Recognition of the sulfur carrier protein ThiS by an antibody Fv

The surface of ThiS that this antibody covers is made of short strands and the loops around them, with acidic and amide side chains lying beside nonpolar ones. The target comes from a Bdellovibrionales bacterium. All structures and binding effects described here are computed, and however plausible, none has been measured.

Target sequence: MRVVVNGEPREAPPHVSLLDLLRTLDMEKPYIAVCVNMSCVPKFQFESFELQENDEIEILVPYQGG

Starting antibody: VH: EVQLLESGGGLVQPGGSLRLSCAASGFTLSNTAISWVRQAPGKGLEWVSAISGYGQRTYYADSVKGRFTISRDNSKNTLYLQMNSLRAEDTAVYYCAKMAIFEEDDYFWGQGTLVTVSS VL: DIQMTQSPSSLSASVGDRVTITCRASQSVYDFLNWYQQKPGKAPKLLIYAGFFLASGVPSRFSGSGSGTDFTLTISSLQPEDFATYYCQQFGPNQRTFGQGTKVEIK

A model of the two together, with the target as the first chain:
Amino acid sequence: MRVVVNGEPREAPPHVSLLDLLRTLDMEKPYIAVCVNMSCVPKFQFESFELQENDEIEILVPYQGG
Amino acid sequence: EVQLLESGGGLVQPGGSLRLSCAASGFTLSNTAISWVRQAPGKGLEWVSAISGYGQRTYYADSVKGRFTISRDNSKNTLYLQMNSLRAEDTAVYYCAKMAIFEEDDYFWGQGTLVTVSS
Amino acid sequence: DIQMTQSPSSLSASVGDRVTITCRASQSVYDFLNWYQQKPGKAPKLLIYAGFFLASGVPSRFSGSGSGTDFTLTISSLQPEDFATYYCQQFGPNQRTFGQGTKVEIK
Repeated sequence: MRVVVNGEPREAPPHVSLLDLLRTLDMEKPYIAVCVNMSCVPKFQFESFELQENDEIEILVPYQGG
Repeated sequence: EVQLLESGGGLVQPGGSLRLSCAASGFTLSNTAISWVRQAPGKGLEWVSAISGYGQRTYYADSVKGRFTISRDNSKNTLYLQMNSLRAEDTAVYYCAKMAIFEEDDYFWGQGTLVTVSS
Repeated sequence: DIQMTQSPSSLSASVGDRVTITCRASQSVYDFLNWYQQKPGKAPKLLIYAGFFLASGVPSRFSGSGSGTDFTLTISSLQPEDFATYYCQQFGPNQRTFGQGTKVEIK
């Protein structure tokens, strides 16, 4: 299954959850915002949110201290 | 340097059409979600339309749905807003805006282009 | 469309005052709300994103709070450069609806 993450096309397992995708990308962080097709998903829904073919995913991770 | 530059505004009669352009430089437009936002003289901001970064999703405010069409041309790194059946209430400065939430580029607006719909 | 209602529509305050601006969404937007500042003749500037994160370069006197349908922008000690119009903007659903704005005037 093809999805787009932060503007970059990627292959993902069919019916993968948003949470599992974030884990694969090593982006399961304490403070993240995630939007799918410009509709943002609250963190408590990540595990149950099933991704679909050609979903466009935007991930915000705040800066770690510098 | 990241820049967005709107063009194509002008004076048009009610019922007329215009096409606005938004030229991006300093980043690749094809990989980021972009919105059109308008502001009538002396009024507040109104979101008009958006296109997803990959371009397969388009969204419209109810006030323009069916009359406006957002699109992109990746070979020109340019965003468009086709405006048909224009009304006096569409008179506004139109901005394109990258409302990015990524670490490197958080937020950027163009200068705006004025559309005046008047007899 | 989700409606975003700001209150008040305008206010006047003195330098050093605490100013609060509220924003109400017609349905839950969870934490997905931004605050912008706009000065005359200028494009808007992001202040607060995702409910409470302070944007880069924004003074710490600005803070955001709230979730769901009710949100507040606070300026703890108003400065002369804070004369502007402030907008909330939701980004929960696939729209990016703005509130009608709150004009802050310095006495």

Numbering is sequential along each chain. Antibody residues are marked heavy or light, and unmarked residues belong to the target. Each variant is made from, and compared with, the best design so far, called the working design.

The first variant combines heavy G55→V, light Y49→W and light P93→T, and is predicted to bind more tightly. In CDR-H2, valine rests against N54 and E56, where glycine only grazes E56. The framework tryptophan trades L60 for V61 and P62. The threonine makes little contact, but its neighbour light N94 gains backbone hydrogen bonds to M38 and S39. All three edits enter the working design, their separate effects unresolved.

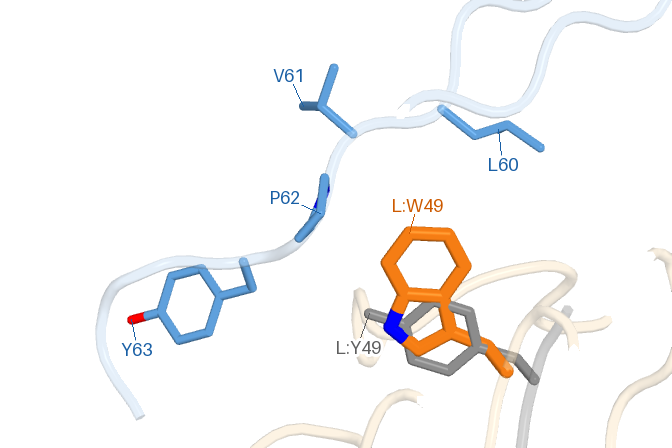
Light Y49→W beside L60, V61, P62 and Y63, with the old side chain gray, the new one orange and target residues blue. Dashes in these pictures mark polar contacts in a single prediction; the text follows the consensus of the predictions, so the two can differ.

With heavy S52→Y, computed binding is essentially unchanged. Serine's hydrogen bond to E56 gives way to ring contacts with M38, E56 and E58, apparently an even exchange. Serine stays.

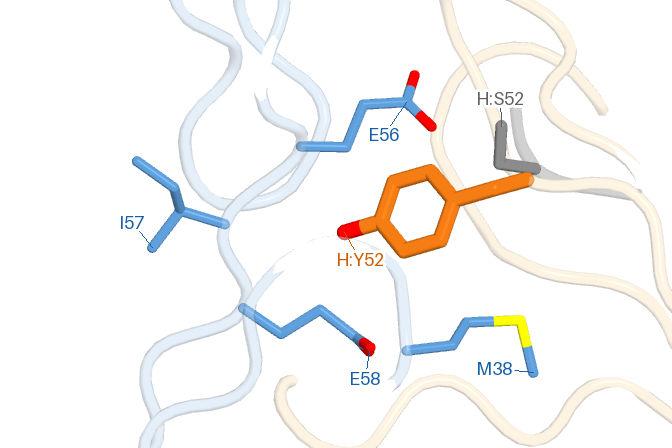
Heavy S52→Y with M38, E56 and E58.

Heavy V55→R, heavy E103→Y and light R96→E together make predicted affinity decrease sharply. The new arginine keeps valine's neighbours but loses its backbone hydrogen bond, and heavy 103 is marginal either way. In CDR-L3, light R96 lies against M38, hydrogen-bonds to its backbone and pairs with E58. Glutamate does none of this, making the charge reversal a likely cause.

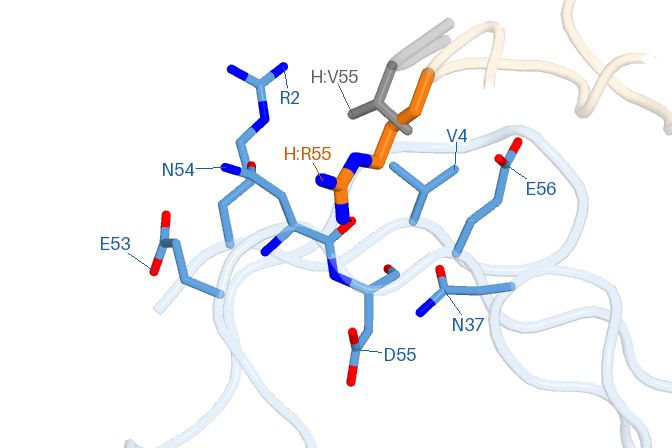
Heavy V55→R near N54, D55 and E56.

The variant with heavy F102→E, light F53→V and light R96→L is predicted to bind much more weakly. The glutamate brings negative charge close to E58, and valine reaches P62 but not Y31, both of which the light F53 ring covers. Leucine retains none of the contacts of light R96.

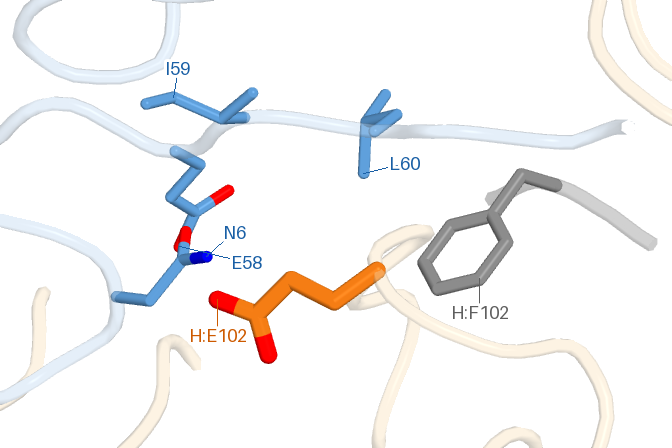
Heavy F102→E near N6, E58 and L60, with the old binder laid onto the new pose.

Computed binding goes down steeply with heavy S52→Y, light F53→R and light G92→R. The antibody adopts a different pose: light 92 abandons its backbone hydrogen bond with C40 for a site around F49, Q52 and D55, and light 53 leaves Y31 and P62. Since the tyrosine is neutral alone, suspicion falls on the arginines.

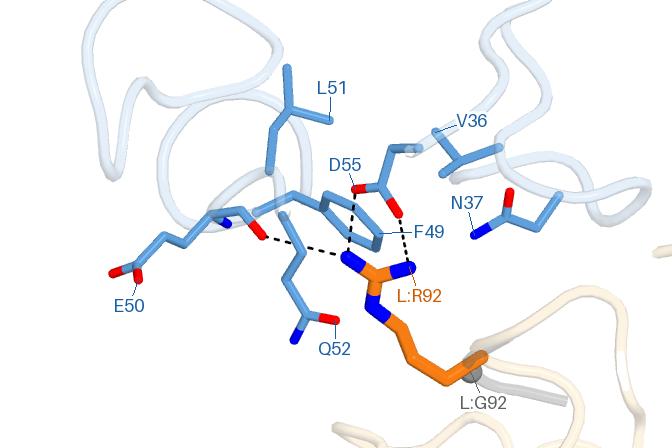
Light G92→R near N37, F49, Q52 and D55, with the old binder laid onto the new pose.

For heavy Y54→M, heavy Y59→D and light F32→K, predicted affinity decreases greatly. No reliable placement emerges, so only what is removed can be described. Heavy Y54 covers R2, V4 and P9, heavy Y59 holds N37 and M38, and light F32 spans A33 and C40 through P42. Losing these rings at once probably removes too much close-fitting surface.

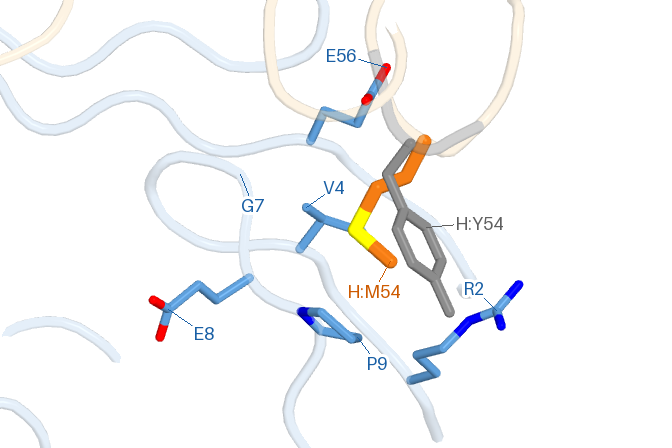
Heavy Y54→M near R2, V4 and P9, with the variant laid onto the earlier design's pose.

Heavy V55→G, heavy R57→K and light Y30→W give a variant predicted to bind more weakly. Glycine gives up the side-chain contacts with N54 and E56. Lysine keeps arginine's hydrogen bonds but not its salt bridge to D55, while tryptophan covers P42 and F44 as tyrosine does. The visible losses at the edited sites lie in CDR-H2.

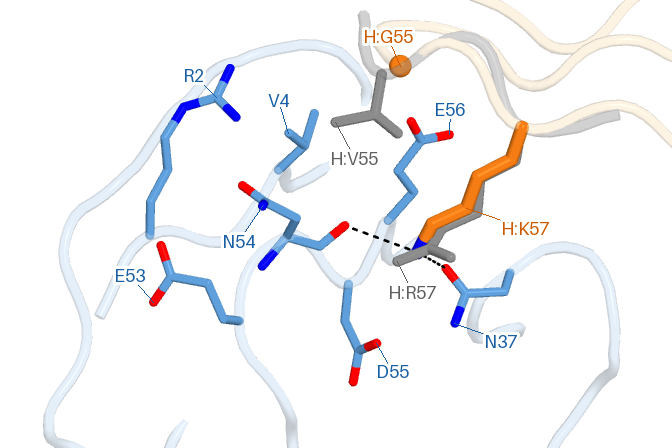
Heavy R57→K and heavy V55→G with N37, N54, D55 and E56.

Predicted affinity holds about level with heavy S52→I, heavy V55→I and light F53→H. Heavy I52 replaces a hydrogen bond with contacts to M38, E56 and E58, and heavy I55 touches N54 but loses E56. Histidine still covers Y31 and P62, suggesting that another flat ring can serve there. The working design is unchanged.

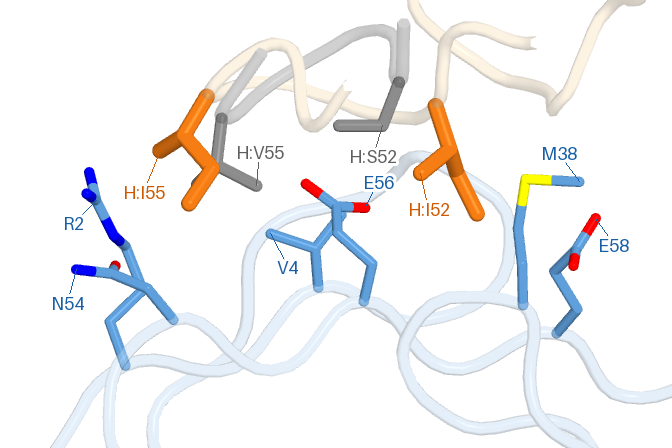
Heavy V55→I and heavy S52→I with M38, N54, E56 and E58.

With heavy Y54→E, heavy I101→D and light Y30→R, computed binding goes far down. The model cannot settle on a pose. Charges replace side chains that face V4 and P9, L60, and P42 and F44, and the new acids would lie near E56 and E58, both plausible costs.

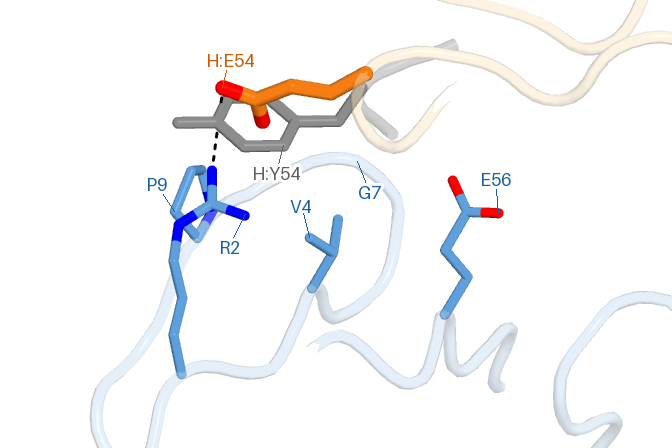
Heavy Y54→E near R2, V4, P9 and E56.

A variant carrying heavy V55→S, light Y30→V and light N94→D is predicted to bind far more weakly. Serine keeps the backbone hydrogen bond to E56 without valine's snug fit. The shorter light V30 misses F44, and aspartate still touches M38 but loses the backbone hydrogen bonds to M38 and S39.

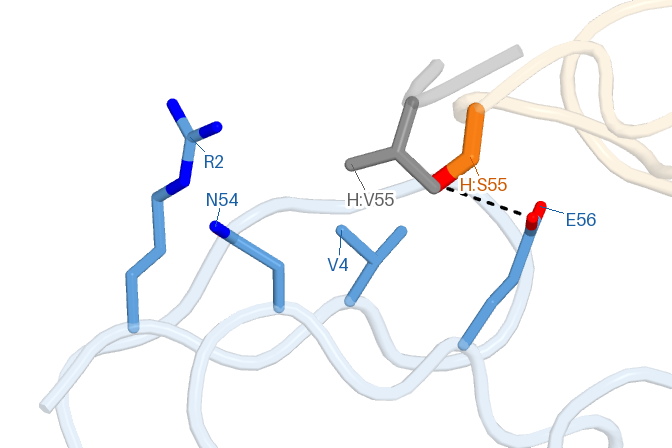
Heavy V55→S beside N54 and E56.

Predicted affinity decreases with heavy Y54→E, heavy Y59→N and light R96→Y. Glutamate retains V4 but loses R2 and P9, and asparagine falls short of N37 and M38. The new tyrosine preserves the hydrogen bond to the M38 backbone but cannot form a salt bridge with E58.

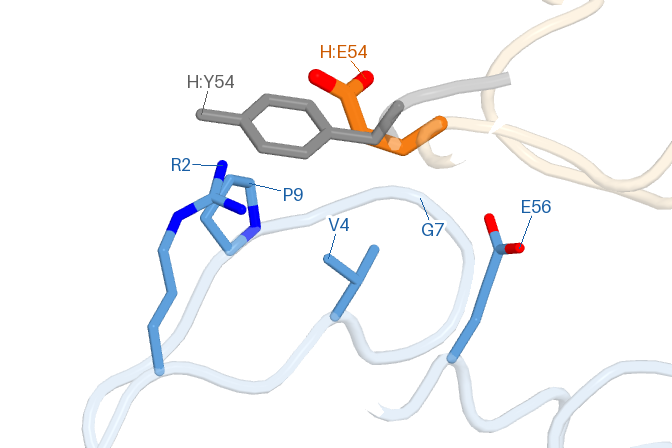
Heavy Y54→E with R2, V4, P9 and E56.

Light W49→Y, a lone reversion, makes computed binding go up. Tyrosine exchanges V61 for L60, keeps P62 and hydrogen-bonds to the Y63 backbone, so the smaller ring seems the better fit. It joins the working design. By inference, the first variant's gain comes from heavy V55, light T93 or both.

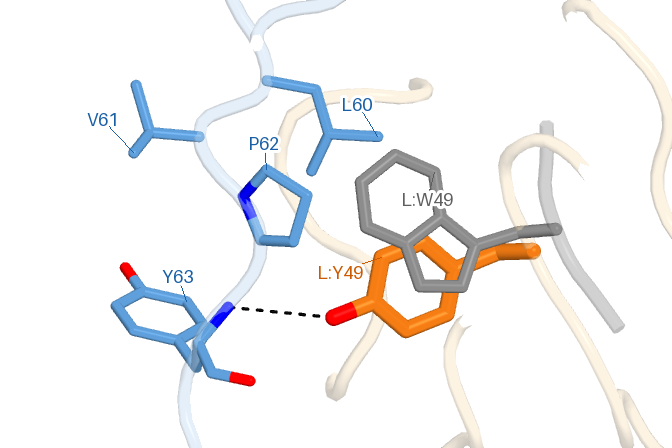
Light W49→Y beside L60, V61, P62 and Y63.

Heavy Y54→F, light F52→L and light F91→P yield a variant predicted to bind much more weakly. Phenylalanine keeps V4 and P9 but loses R2. Leucine no longer reaches Y31, and proline gives up the ring's contacts with C35 and C40. It may also distort CDR-L3.

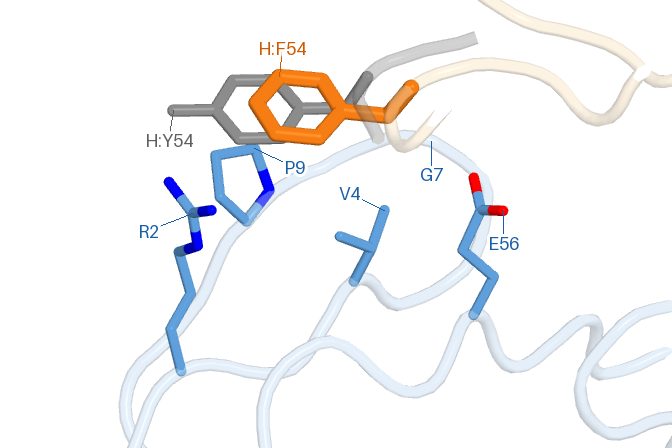
Heavy Y54→F near R2, V4 and P9.

With heavy G53→R, heavy F102→I and light Y49→D, predicted affinity decreases steeply. Arginine gains a salt bridge with E58, but isoleucine shifts from N6 and E58 to A33, and aspartate loses L60, P62 and Y63. The new ion pair evidently does not make up for the accompanying changes.

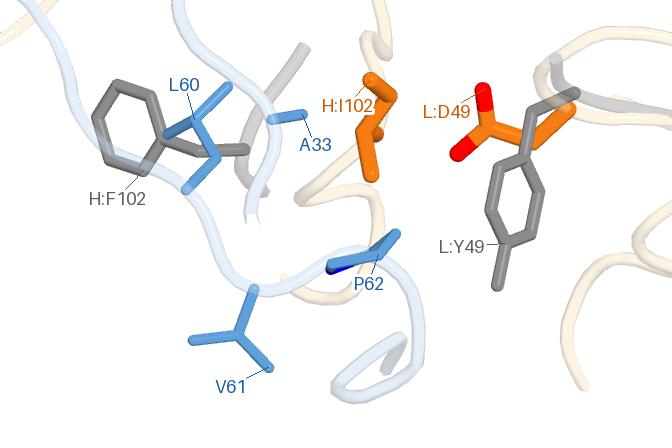
Heavy F102→I and light Y49→D near A33, L60, V61 and P62, with the old binder laid onto the new pose.

The combination of heavy A33→S, heavy Y54→V and light G92→Y is predicted to bind more tightly. Serine only brushes E58. Valine covers V4 and P9 without reaching R2, suggesting that neither a ring nor the R2 hydrogen bond is essential here. Light Y92 keeps the backbone hydrogen bond with C40 and adds side-chain contact with it. All three edits are carried forward, and none can be credited alone.

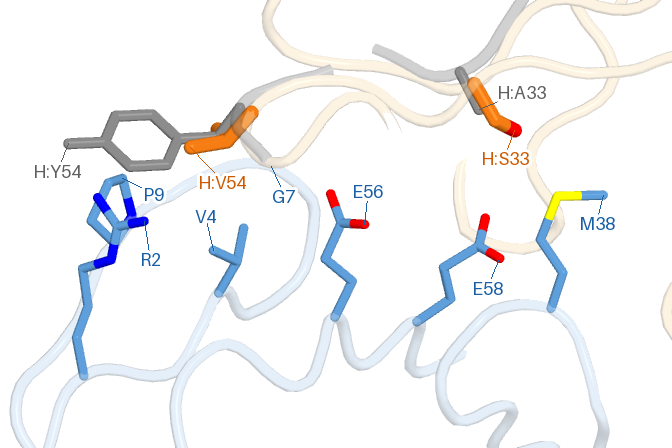
Heavy Y54→V and heavy A33→S near V4, P9, M38 and E58.

Heavy R57→K alone leaves computed binding much the same. Lysine keeps N37 while losing the hydrogen bond to N54 and a salt bridge, here with E56, so these appear to add little. Arginine stays. The result also points away from lysine as the cause of the earlier decline with heavy V55→G and light Y30→W.

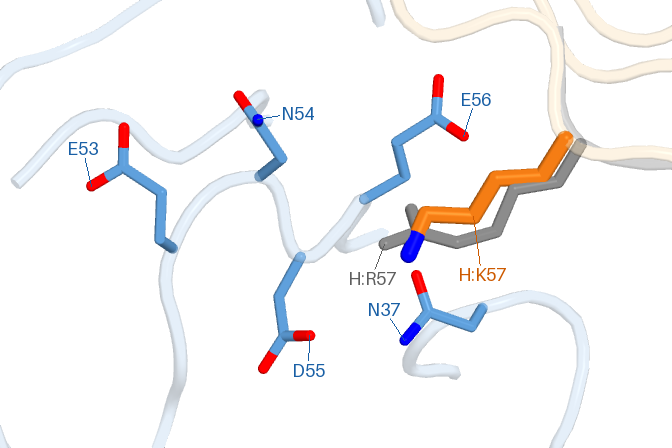
Heavy R57→K with N37, N54, D55 and E56.

The best design overall carries heavy A33→S, heavy Y54→V, heavy G55→V, light G92→Y and light P93→T. It is predicted to bind far more tightly than the starting antibody, with a confidently modelled interface.

Final antibody: VH: EVQLLESGGGLVQPGGSLRLSCAASGFTLSNTSISWVRQAPGKGLEWVSAISGVVQRTYYADSVKGRFTISRDNSKNTLYLQMNSLRAEDTAVYYCAKMAIFEEDDYFWGQGTLVTVSS VL: DIQMTQSPSSLSASVGDRVTITCRASQSVYDFLNWYQQKPGKAPKLLIYAGFFLASGVPSRFSGSGSGTDFTLTISSLQPEDFATYYCQQFYTNQRTFGQGTKVEIK

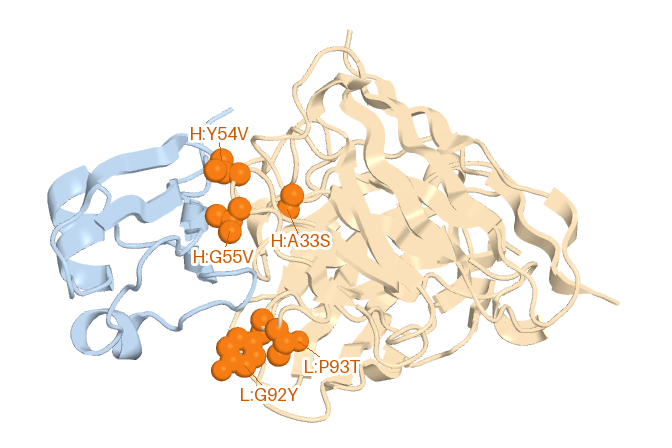
The final complex, with the target pale blue, the binder pale orange and side chains that differ from the start as orange spheres.

The predictions favor a binder that grips the loop from N37 to C40, using heavy Y59 and light R96 around M38 and the backbones of light 92 and 94 for hydrogen bonds. They favor aromatic side chains along the neighbouring surface: light 91 and 92 at C40, light 30 and 32 around P42, light 52 and 53 at Y31, and tyrosine over tryptophan at light 49 against L60 and P62. In CDR-H2, compact valines suit heavy 54, over V4 and P9, and heavy 55, beside N54 and E56. Heavy 52 tolerates larger side chains, and heavy 57 takes either arginine or lysine.

The predictions disfavor new acids near E56 and E58, replacing light R96, and exchanging the light chain's contact rings for charged or smaller aliphatic side chains. Most of these preferences are inferred from edits made in groups, so they are firmer as a pattern than at any single position.